A two-helix minibinder against a UspA domain-containing protein

The surface that the binder covers on its target, a UspA domain-containing protein from flowering plants (Mesangiospermae), runs from a helical segment across a short loop to several strands. It mixes aliphatic and aromatic side chains with charges of both signs.

Target sequence: MAERRVGVAMDFSPSSKKALRWAVDNLLRKGDTLVLLHIRHHGREEAKNVLWSHTGSPLIPLEELMEPPVRQRYDMPEDPEVFDMLSTVSRQKELCVVVKMYWGDPREKVCDAVGELHLESLVMGSRGLGQIQRILLGSVTNYVLSNATCPVTVVKSK

Starting binder, 65 residues: PTIEEIVREELLKILIEIIRKKQKEQAIPQNSIENMIARERITAKLIDEAVEIFDEVMEEVRRNQ

Predicted structure:
């Protein structure tokens, strides 16, 4: 029997961190797989970034990501708060925690991940990095709500 | 476009096609997270090899210009 897979979009903003916390506290259950999705924009192109733009990174188990060479290989942001949350949930709820990185347009890549990874639901924050504005939802969140093929939970900031 | 730019573009297209073909040849089923991790590790190794091939070929192209 396939396990339930829950995606959490993470851009390391306060909004996305609150979304992860909410998912940990309210949605995730023993036996689930938490798939943390981080999408980086294309920058100046190295060949590996172009080659990875078609597949994204592998699914990286959390314990492998704790090794510095692995984080460096995939240019994973160093964020102790996120890693602490992931480690805690993995132990306390007995979850499988994996990370997948993509390079490209976050609007498209989050929606692609839902299908490619067979996510049963997706959790995301209402806004990304940048300006705190009067806009209720960021452009990635609006696009995903219109285009994702699974249930989407948007976690609003206070 | 320069000869280097033309070779770069064509080489990347070839490497992408090879990676896709090898992904289709995999026998590991996609019916568990463990199997999906295993399948994607194979893809990651293919990308590493492709990067090595790319770098070697592009260095050769630069030397021969």
């Amino acid at each position: 029997m396939a396990e339930r897979r829950v995606g959490v979009a993470m851009d390391f903003s306060p909004s996305s961190k609150k979304a992860l916390r909410w998912a940990v506290d309210n949605l995730l259950r023993k036996g689930d797989t938490l798939v943390l999705l981080h999408i980086r924009h294309h920058g100046r192109e190295e060949a590996k970034n172009v080659l990875w733009s078609h597949t994204g990174s592998p699914l990286i188990p959390l314990e492998e990501l704790m090794e510095p060479p692995v984080r460096q290989r995939y240019d994973m942001p160093e964020d102790p708060e996120v890693f602490d949350m992931l480690s805690t949930v993995s132990r306390q709820k007995e979850l499988c925690v994996v990370v997948k990185m993509y390079w490209g347009d976050p609007r498209e890549k989050v929606c692609d991940a839902v299908g490619e990874l067979h996510l049963e639901s997706l959790v995301m924050g209402s806004r990304g990095l940048g300006q705190i504005q009067r806009i209720l939802l960021g452009s990635v969140t609006n696009y995903v709500l219109s285009n994702a093929t699974c249930p989407v939970t948007v976690v609003k900031s206070k | 476009p320069t000869i280097e730019e033309i070779v770069r573009e064509e080489l990347l297209k070839i490497l992408i096609e090879i990676i896709r073909k090898k992904q289709k040849e995999q026998a590991i089923p996609q019916n568990s997270i463990e199997n999906m991790i295993a399948r994607e590790r194979i893809t990651a190794k293919l990308i590493d090899e492709a990067v090595e091939i790319f770098d070697e070929v592009m260095e050769e192209v630069r030397r021969n210009q």

At the start, binder helix 1 lays L12 and I16 against target V50, L51 and H54. Helix 2 supplies the rest of the interface, from I33 and I37 on the target's strands to F54 on target A47. Each round makes one or two swaps in the reference, meaning the best binder so far. All structures and binding effects described here come from calculation rather than experiment.

Round 1. The swaps I47V and V51A, both in helix 2, are together predicted to boost binding. Position 47 moves from target W52 to target L51 and T55, while alanine at 51 keeps the contact that valine makes with target K48. Smaller side chains may let the helix settle more comfortably, although neither swap is tested alone. Both enter the reference.

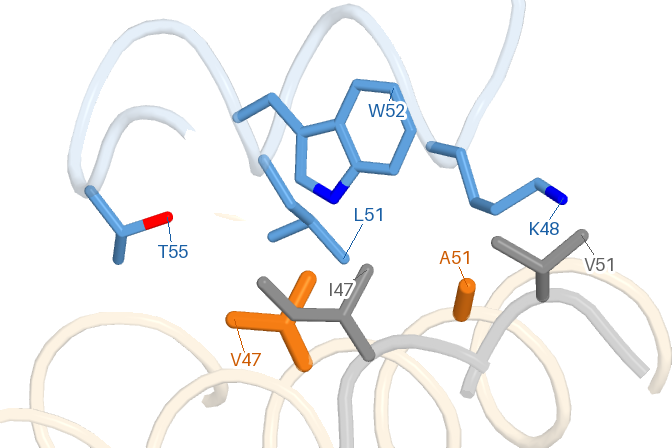
I47V and V51A are shown with target K48, L51, W52 and T55, with old side chains in gray, new ones in orange and target residues in blue. The close-ups each come from a single predicted structure, whose polar contacts are dashed; the text goes by what most predictions agree on, which may be fewer bonds.

Round 2. R8K in helix 1 and A44D in helix 2 leave predicted binding about the same. Binder R8 only grazes target V50, and lysine finds no lasting partner. Aspartate at 44 stays against target P58 and adds a salt bridge to target R73, while binder D48 gains one to target K48. These pairings may only repay the cost of taking charges out of water. The reference stands.

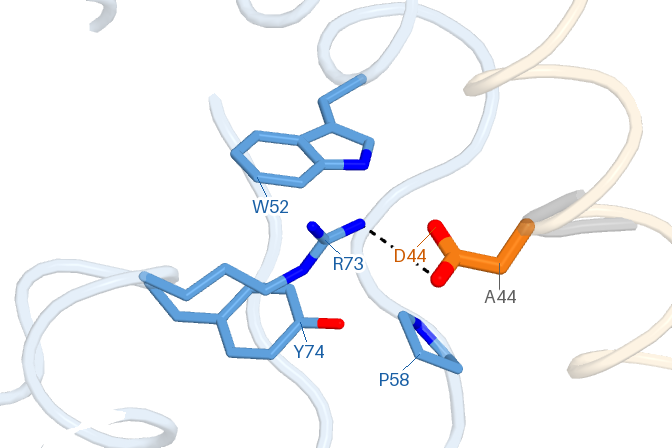
A44D is shown among target W52, P58, R73 and Y74.

Round 3. The combination of I16Q in helix 1 and D48W in helix 2 is disfavored by the calculation. Position 16 leaves target H54 to touch L51 and hydrogen-bond with S53 and the V50 backbone. Tryptophan at 48 replaces a salt bridge to target R73 with packing across target K48, W52, R73 and Y74. The broader contact may not offset burying a polar amide or losing the charge pair, and neither swap is kept.

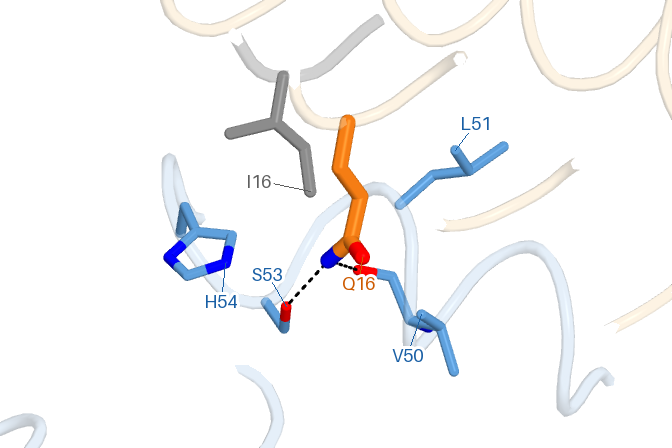
I16Q appears beside target V50, L51, S53 and H54.

Round 4. E40R, a charge reversal in helix 2, gives a predicted gain. The glutamate lies on target P58 and L59, hydrogen-bonds to the L59 backbone and pairs with target K100, whereas arginine rests against target W52 and L59. Binder A44 loses target P58, but helix 1 engages further, with L12 reaching target A47 and I19 reaching target L51 and T55. The benefit may therefore lie in how the whole binder sits. R40 is carried forward.

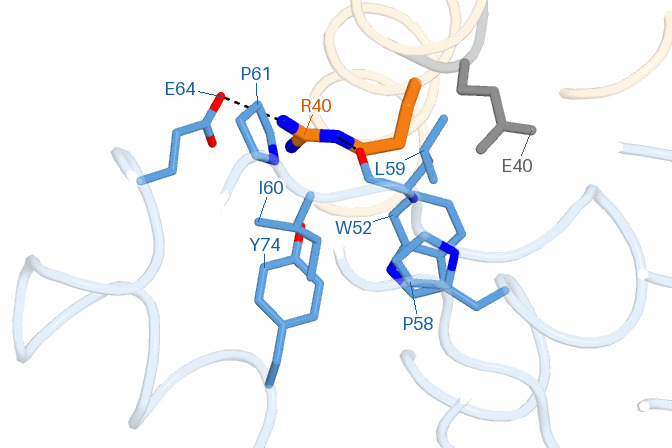
E40R is drawn with target residues including W52, P58, L59 and E64.

Round 5. With R8W in helix 1 and A50P in helix 2, the predicted loss is large. In the reference, binder R8 hydrogen-bonds to the backbone of target E45, and binder A50 just brushes target L51. The variant cannot be placed reliably, so its contacts are unknown. Proline may disrupt the helix, though the tryptophan could also contribute. Both are dropped.

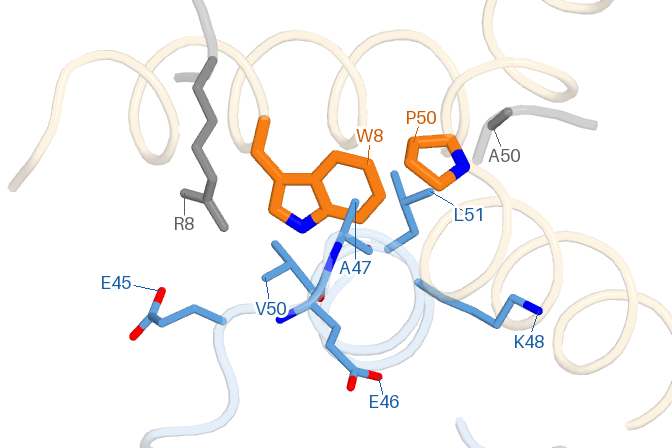
R8W and A50P are overlaid on the reference pose near target E45, A47, V50 and L51.

Round 6. L12E in helix 1 and R40Y in helix 2 are predicted to diminish binding sharply. Leucine covers target A47 and L51, while glutamate meets target V50, bringing a charge to a nonpolar patch. Tyrosine exchanges target W52 for P58, K100 and L117, keeps L59 and hydrogen-bonds to target E116. Meanwhile binder I19 and R20 lose their hold on target L51, H54 and T55, suggesting that helix 1 loosens. The reference is retained.

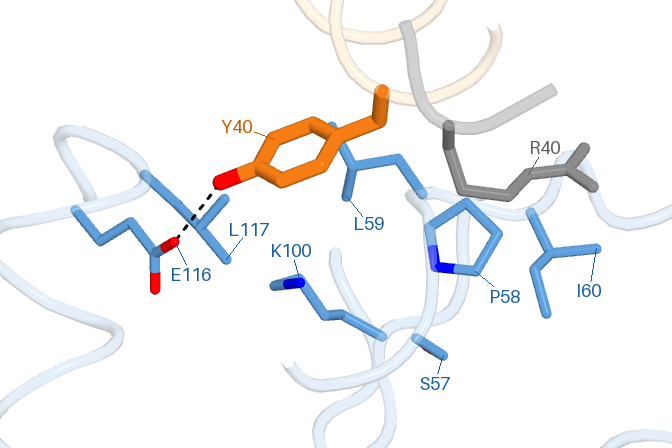
R40Y is shown with target P58, L59, K100, E116 and L117.

Round 7. D48P, alone in helix 2, is strongly disfavored by the calculation. Aspartate bridges target K48 and R73, whereas proline makes no stable contact. Binder I19 also loses target L51, and binder A44 loses target W52. Proline lacks the amide hydrogen that a helix needs, so backbone distortion may matter more than the missing charge. The swap is discarded.

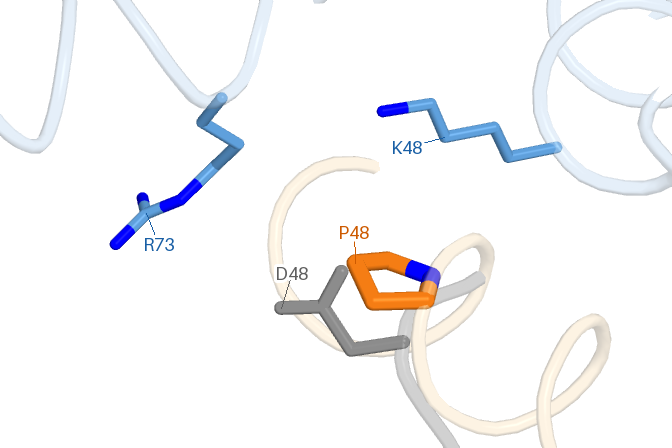
D48P appears with target K48 and R73.

Round 8. A large predicted loss follows R20W and Q23E in helix 1. The original side chains hydrogen-bond to the backbone of target H54 and T55, respectively, and their replacements merely lean on those residues. The glutamate also lies near target E116, where repulsion is plausible. In helix 2, I33 loses target R5 and I37 loses target P61. Neither swap is adopted.

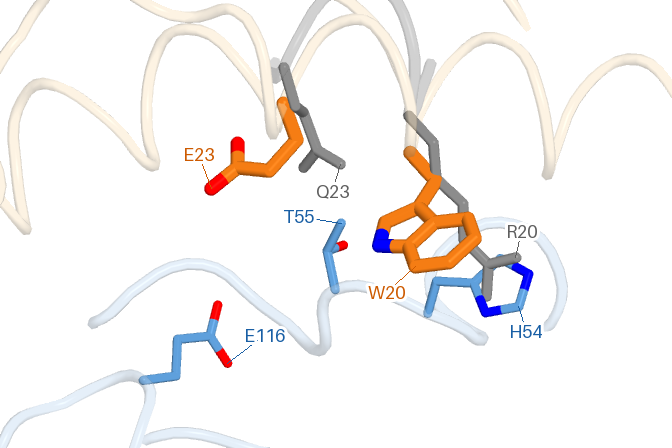
R20W and Q23E are shown by target H54, T55 and E116, with the old binder overlaid on the new pose.

Round 9. R40S and R41W, neighbors in helix 2, are predicted to diminish binding. Both new residues touch target P58 and hydrogen-bond to the target L59 backbone, but position 40 leaves target W52 and position 41 gives up its salt bridge to target E64. The helix 1 contacts gained in round 4 also vanish. These losses apparently outweigh the new bonds, and the reference stays.

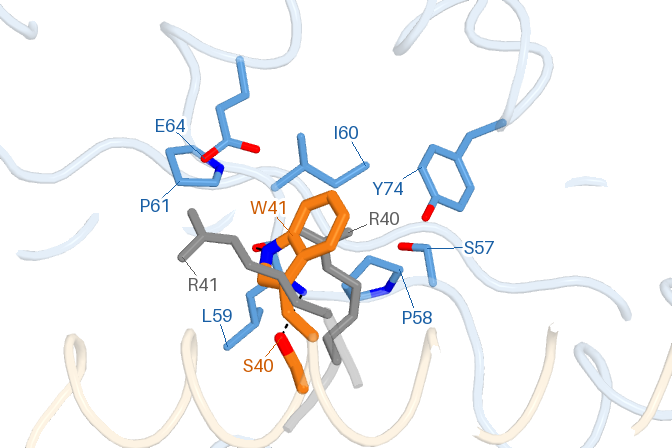
R40S and R41W are drawn with target P58, L59, I60 and E64.

Round 10. The calculation heavily disfavors I19W with Q23S, both in helix 1. Binder I19 sits against target L51 and T55, and binder Q23 hydrogen-bonds to the T55 backbone. No trustworthy pose emerges for the variant. Tryptophan may be too bulky or serine too short, but contacts cannot settle the matter. The pair is set aside.

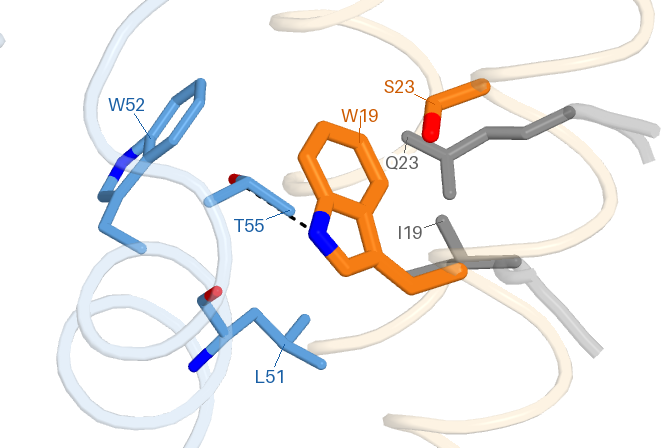
I19W and Q23S appear near target L51, W52 and T55.

Round 11. R20K in helix 1 and A44G in helix 2 are favored by the calculation. Lysine gives up the arginine's hydrogen bond to the target H54 backbone and only skims H54 and T55. Glycine reduces the alanine's packing against target W52 to a faint touch on W52 and R73. These thinner contacts do not explain the result. Both swaps join the reference.

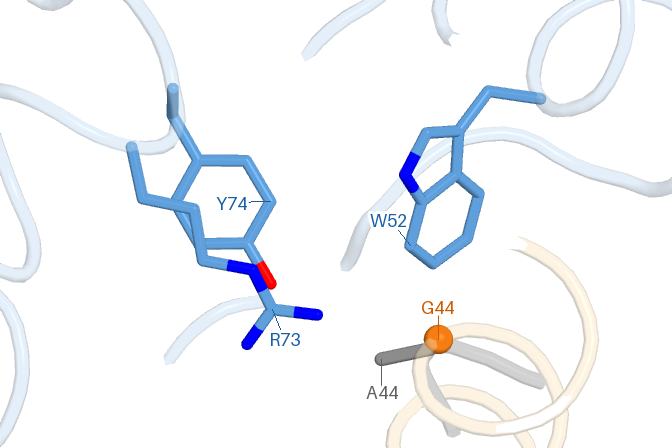
A44G is shown with target W52, R73 and Y74.

Round 12. R40I and A50K in helix 2 bring a steep predicted loss. In the current reference, binder R40 lies on target L59 and hydrogen-bonds to the target S57 backbone, despite the like charge of target K100 nearby. Binder A50 hardly meets target L51. Isoleucine's side chain cannot make that hydrogen bond, but without a dependable pose the cause remains uncertain. Both swaps are rejected.

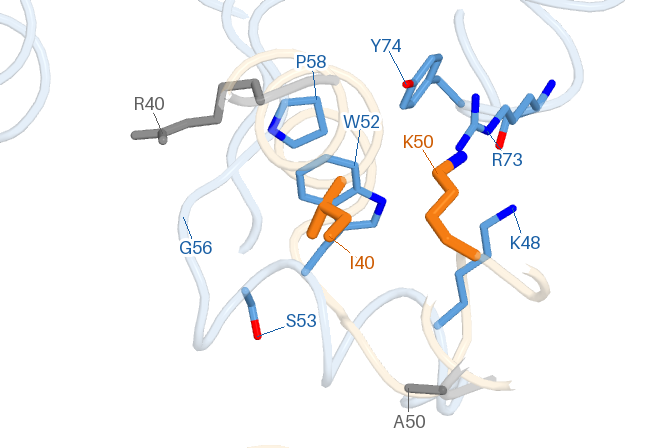
R40I and A50K are superimposed on the reference pose among target K48, W52, G56, P58 and R73.

Round 13. R40Q and the reversion G44A, both in helix 2, make no appreciable difference to predicted binding. Glutamine rests on target S57 and L59, shedding both the arginine's hydrogen bond and its charge near target K100. Alanine regains target W52 and makes a backbone hydrogen bond to target R73. Position 40 thus seems not to require a positive charge, although the swaps could offset each other. The reference keeps R40 and G44.

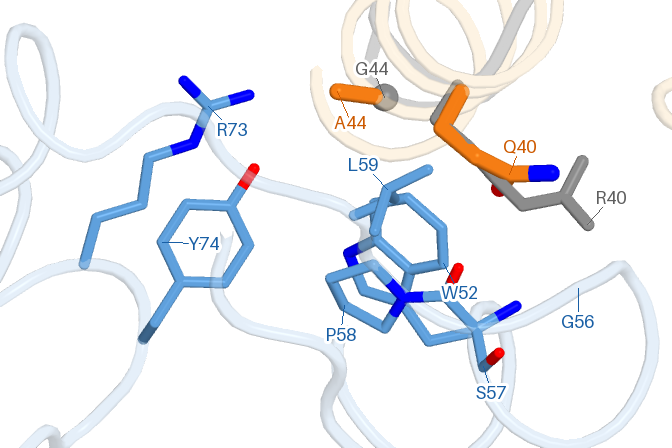
R40Q and G44A are drawn with target W52, S57, L59 and R73.

Round 14. Together, R41M and F54M in helix 2 are predicted to diminish binding greatly. The swaps remove the charge that pairs with target E64 and the ring that covers target A47. Flexible, neutral methionine may be a poor substitute in either place, but the variant has no reliable pose to show which. The reference is unchanged.

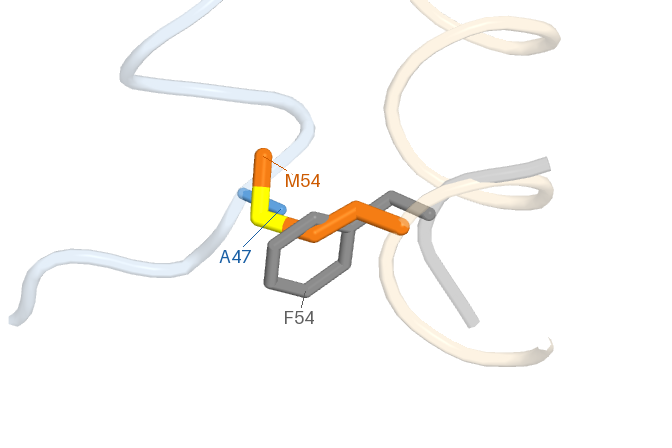
F54M is overlaid on the reference pose beside target A47.

Round 15. D48A in helix 2 is essentially neutral in the calculation. The salt bridges to target K48 and R73 disappear and alanine finds no steady partner, while binder M36 picks up target R5. The bridges therefore appear dispensable, which points to proline itself as the problem in round 7. D48 remains in the reference.

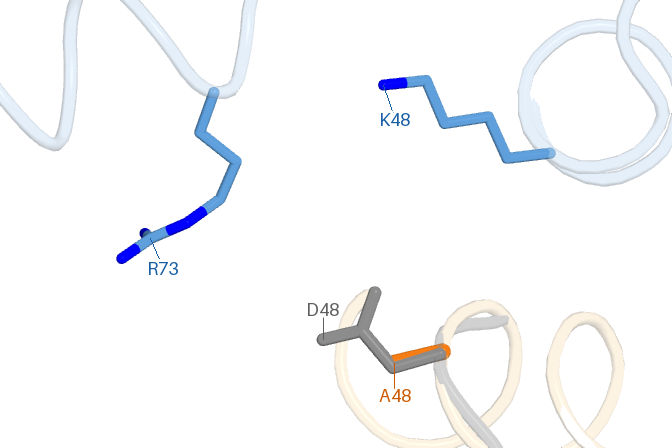
D48A is shown with target K48 and R73.

Round 16. For R40Y with the reversion V47I, both in helix 2, the calculation gives a large loss. In the reference, binder R40 engages target S57 and L59, and binder V47 nestles among target K48, L51 and W52. The variant cannot be positioned with confidence, so crowding by the ring or the extra methyl group is only a conjecture. Neither swap is kept.

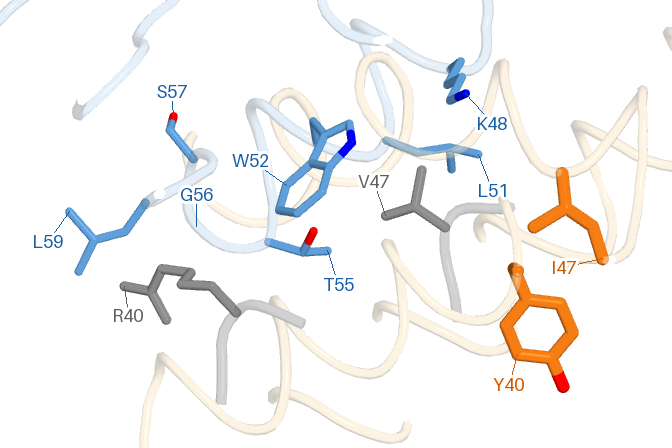
R40Y and V47I are superimposed on the reference pose with target K48, L51, W52, S57 and L59.

The best design is the reference from round 11, which carries R20K, E40R, A44G, I47V and V51A. The calculation strongly favors it over the start and models its interface with confidence.

Final binder: PTIEEIVREELLKILIEIIKKKQKEQAIPQNSIENMIARRRITGKLVDEAAEIFDEVMEEVRRNQ

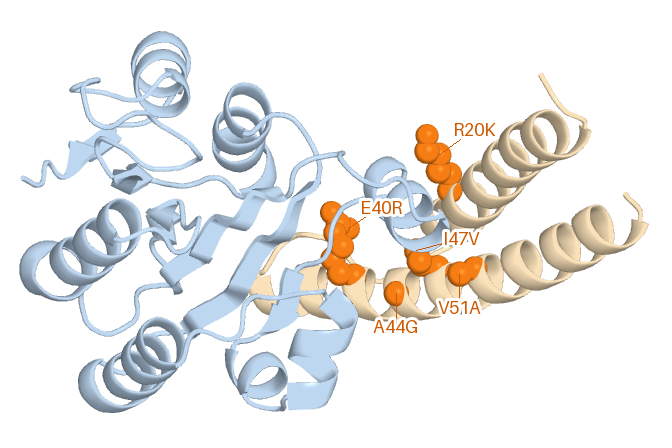
The final complex is shown with the target in pale blue, the binder in pale orange and the side chains that differ from the start as orange spheres.

Against this target, the predictions favor moderately sized nonpolar side chains over the patch formed by target A47, K48, L51, W52, H54 and T55. Binder L12, I16, I19 and V47 supply them, supported by T43, a small A51 and the F54 ring. On the strands, binder I33 covers target V98, and binder I37 covers target L59 and P61.

The favored polar contacts run from binder R8 and Q23 to the target backbone and from binder R41 to target E64, though none is tested alone. Position 40 does best with a long, flexible polar residue, and arginine over glutamate there is the only predicted gain traced to a single swap. Position 44 can be small, and position 48 accepts aspartate or alanine. The predictions argue against proline in helix 2. On the less direct evidence of paired swaps, they also disfavor glutamate at binder 12 or 23 and new tryptophan or tyrosine at the positions tried, even where these add contacts.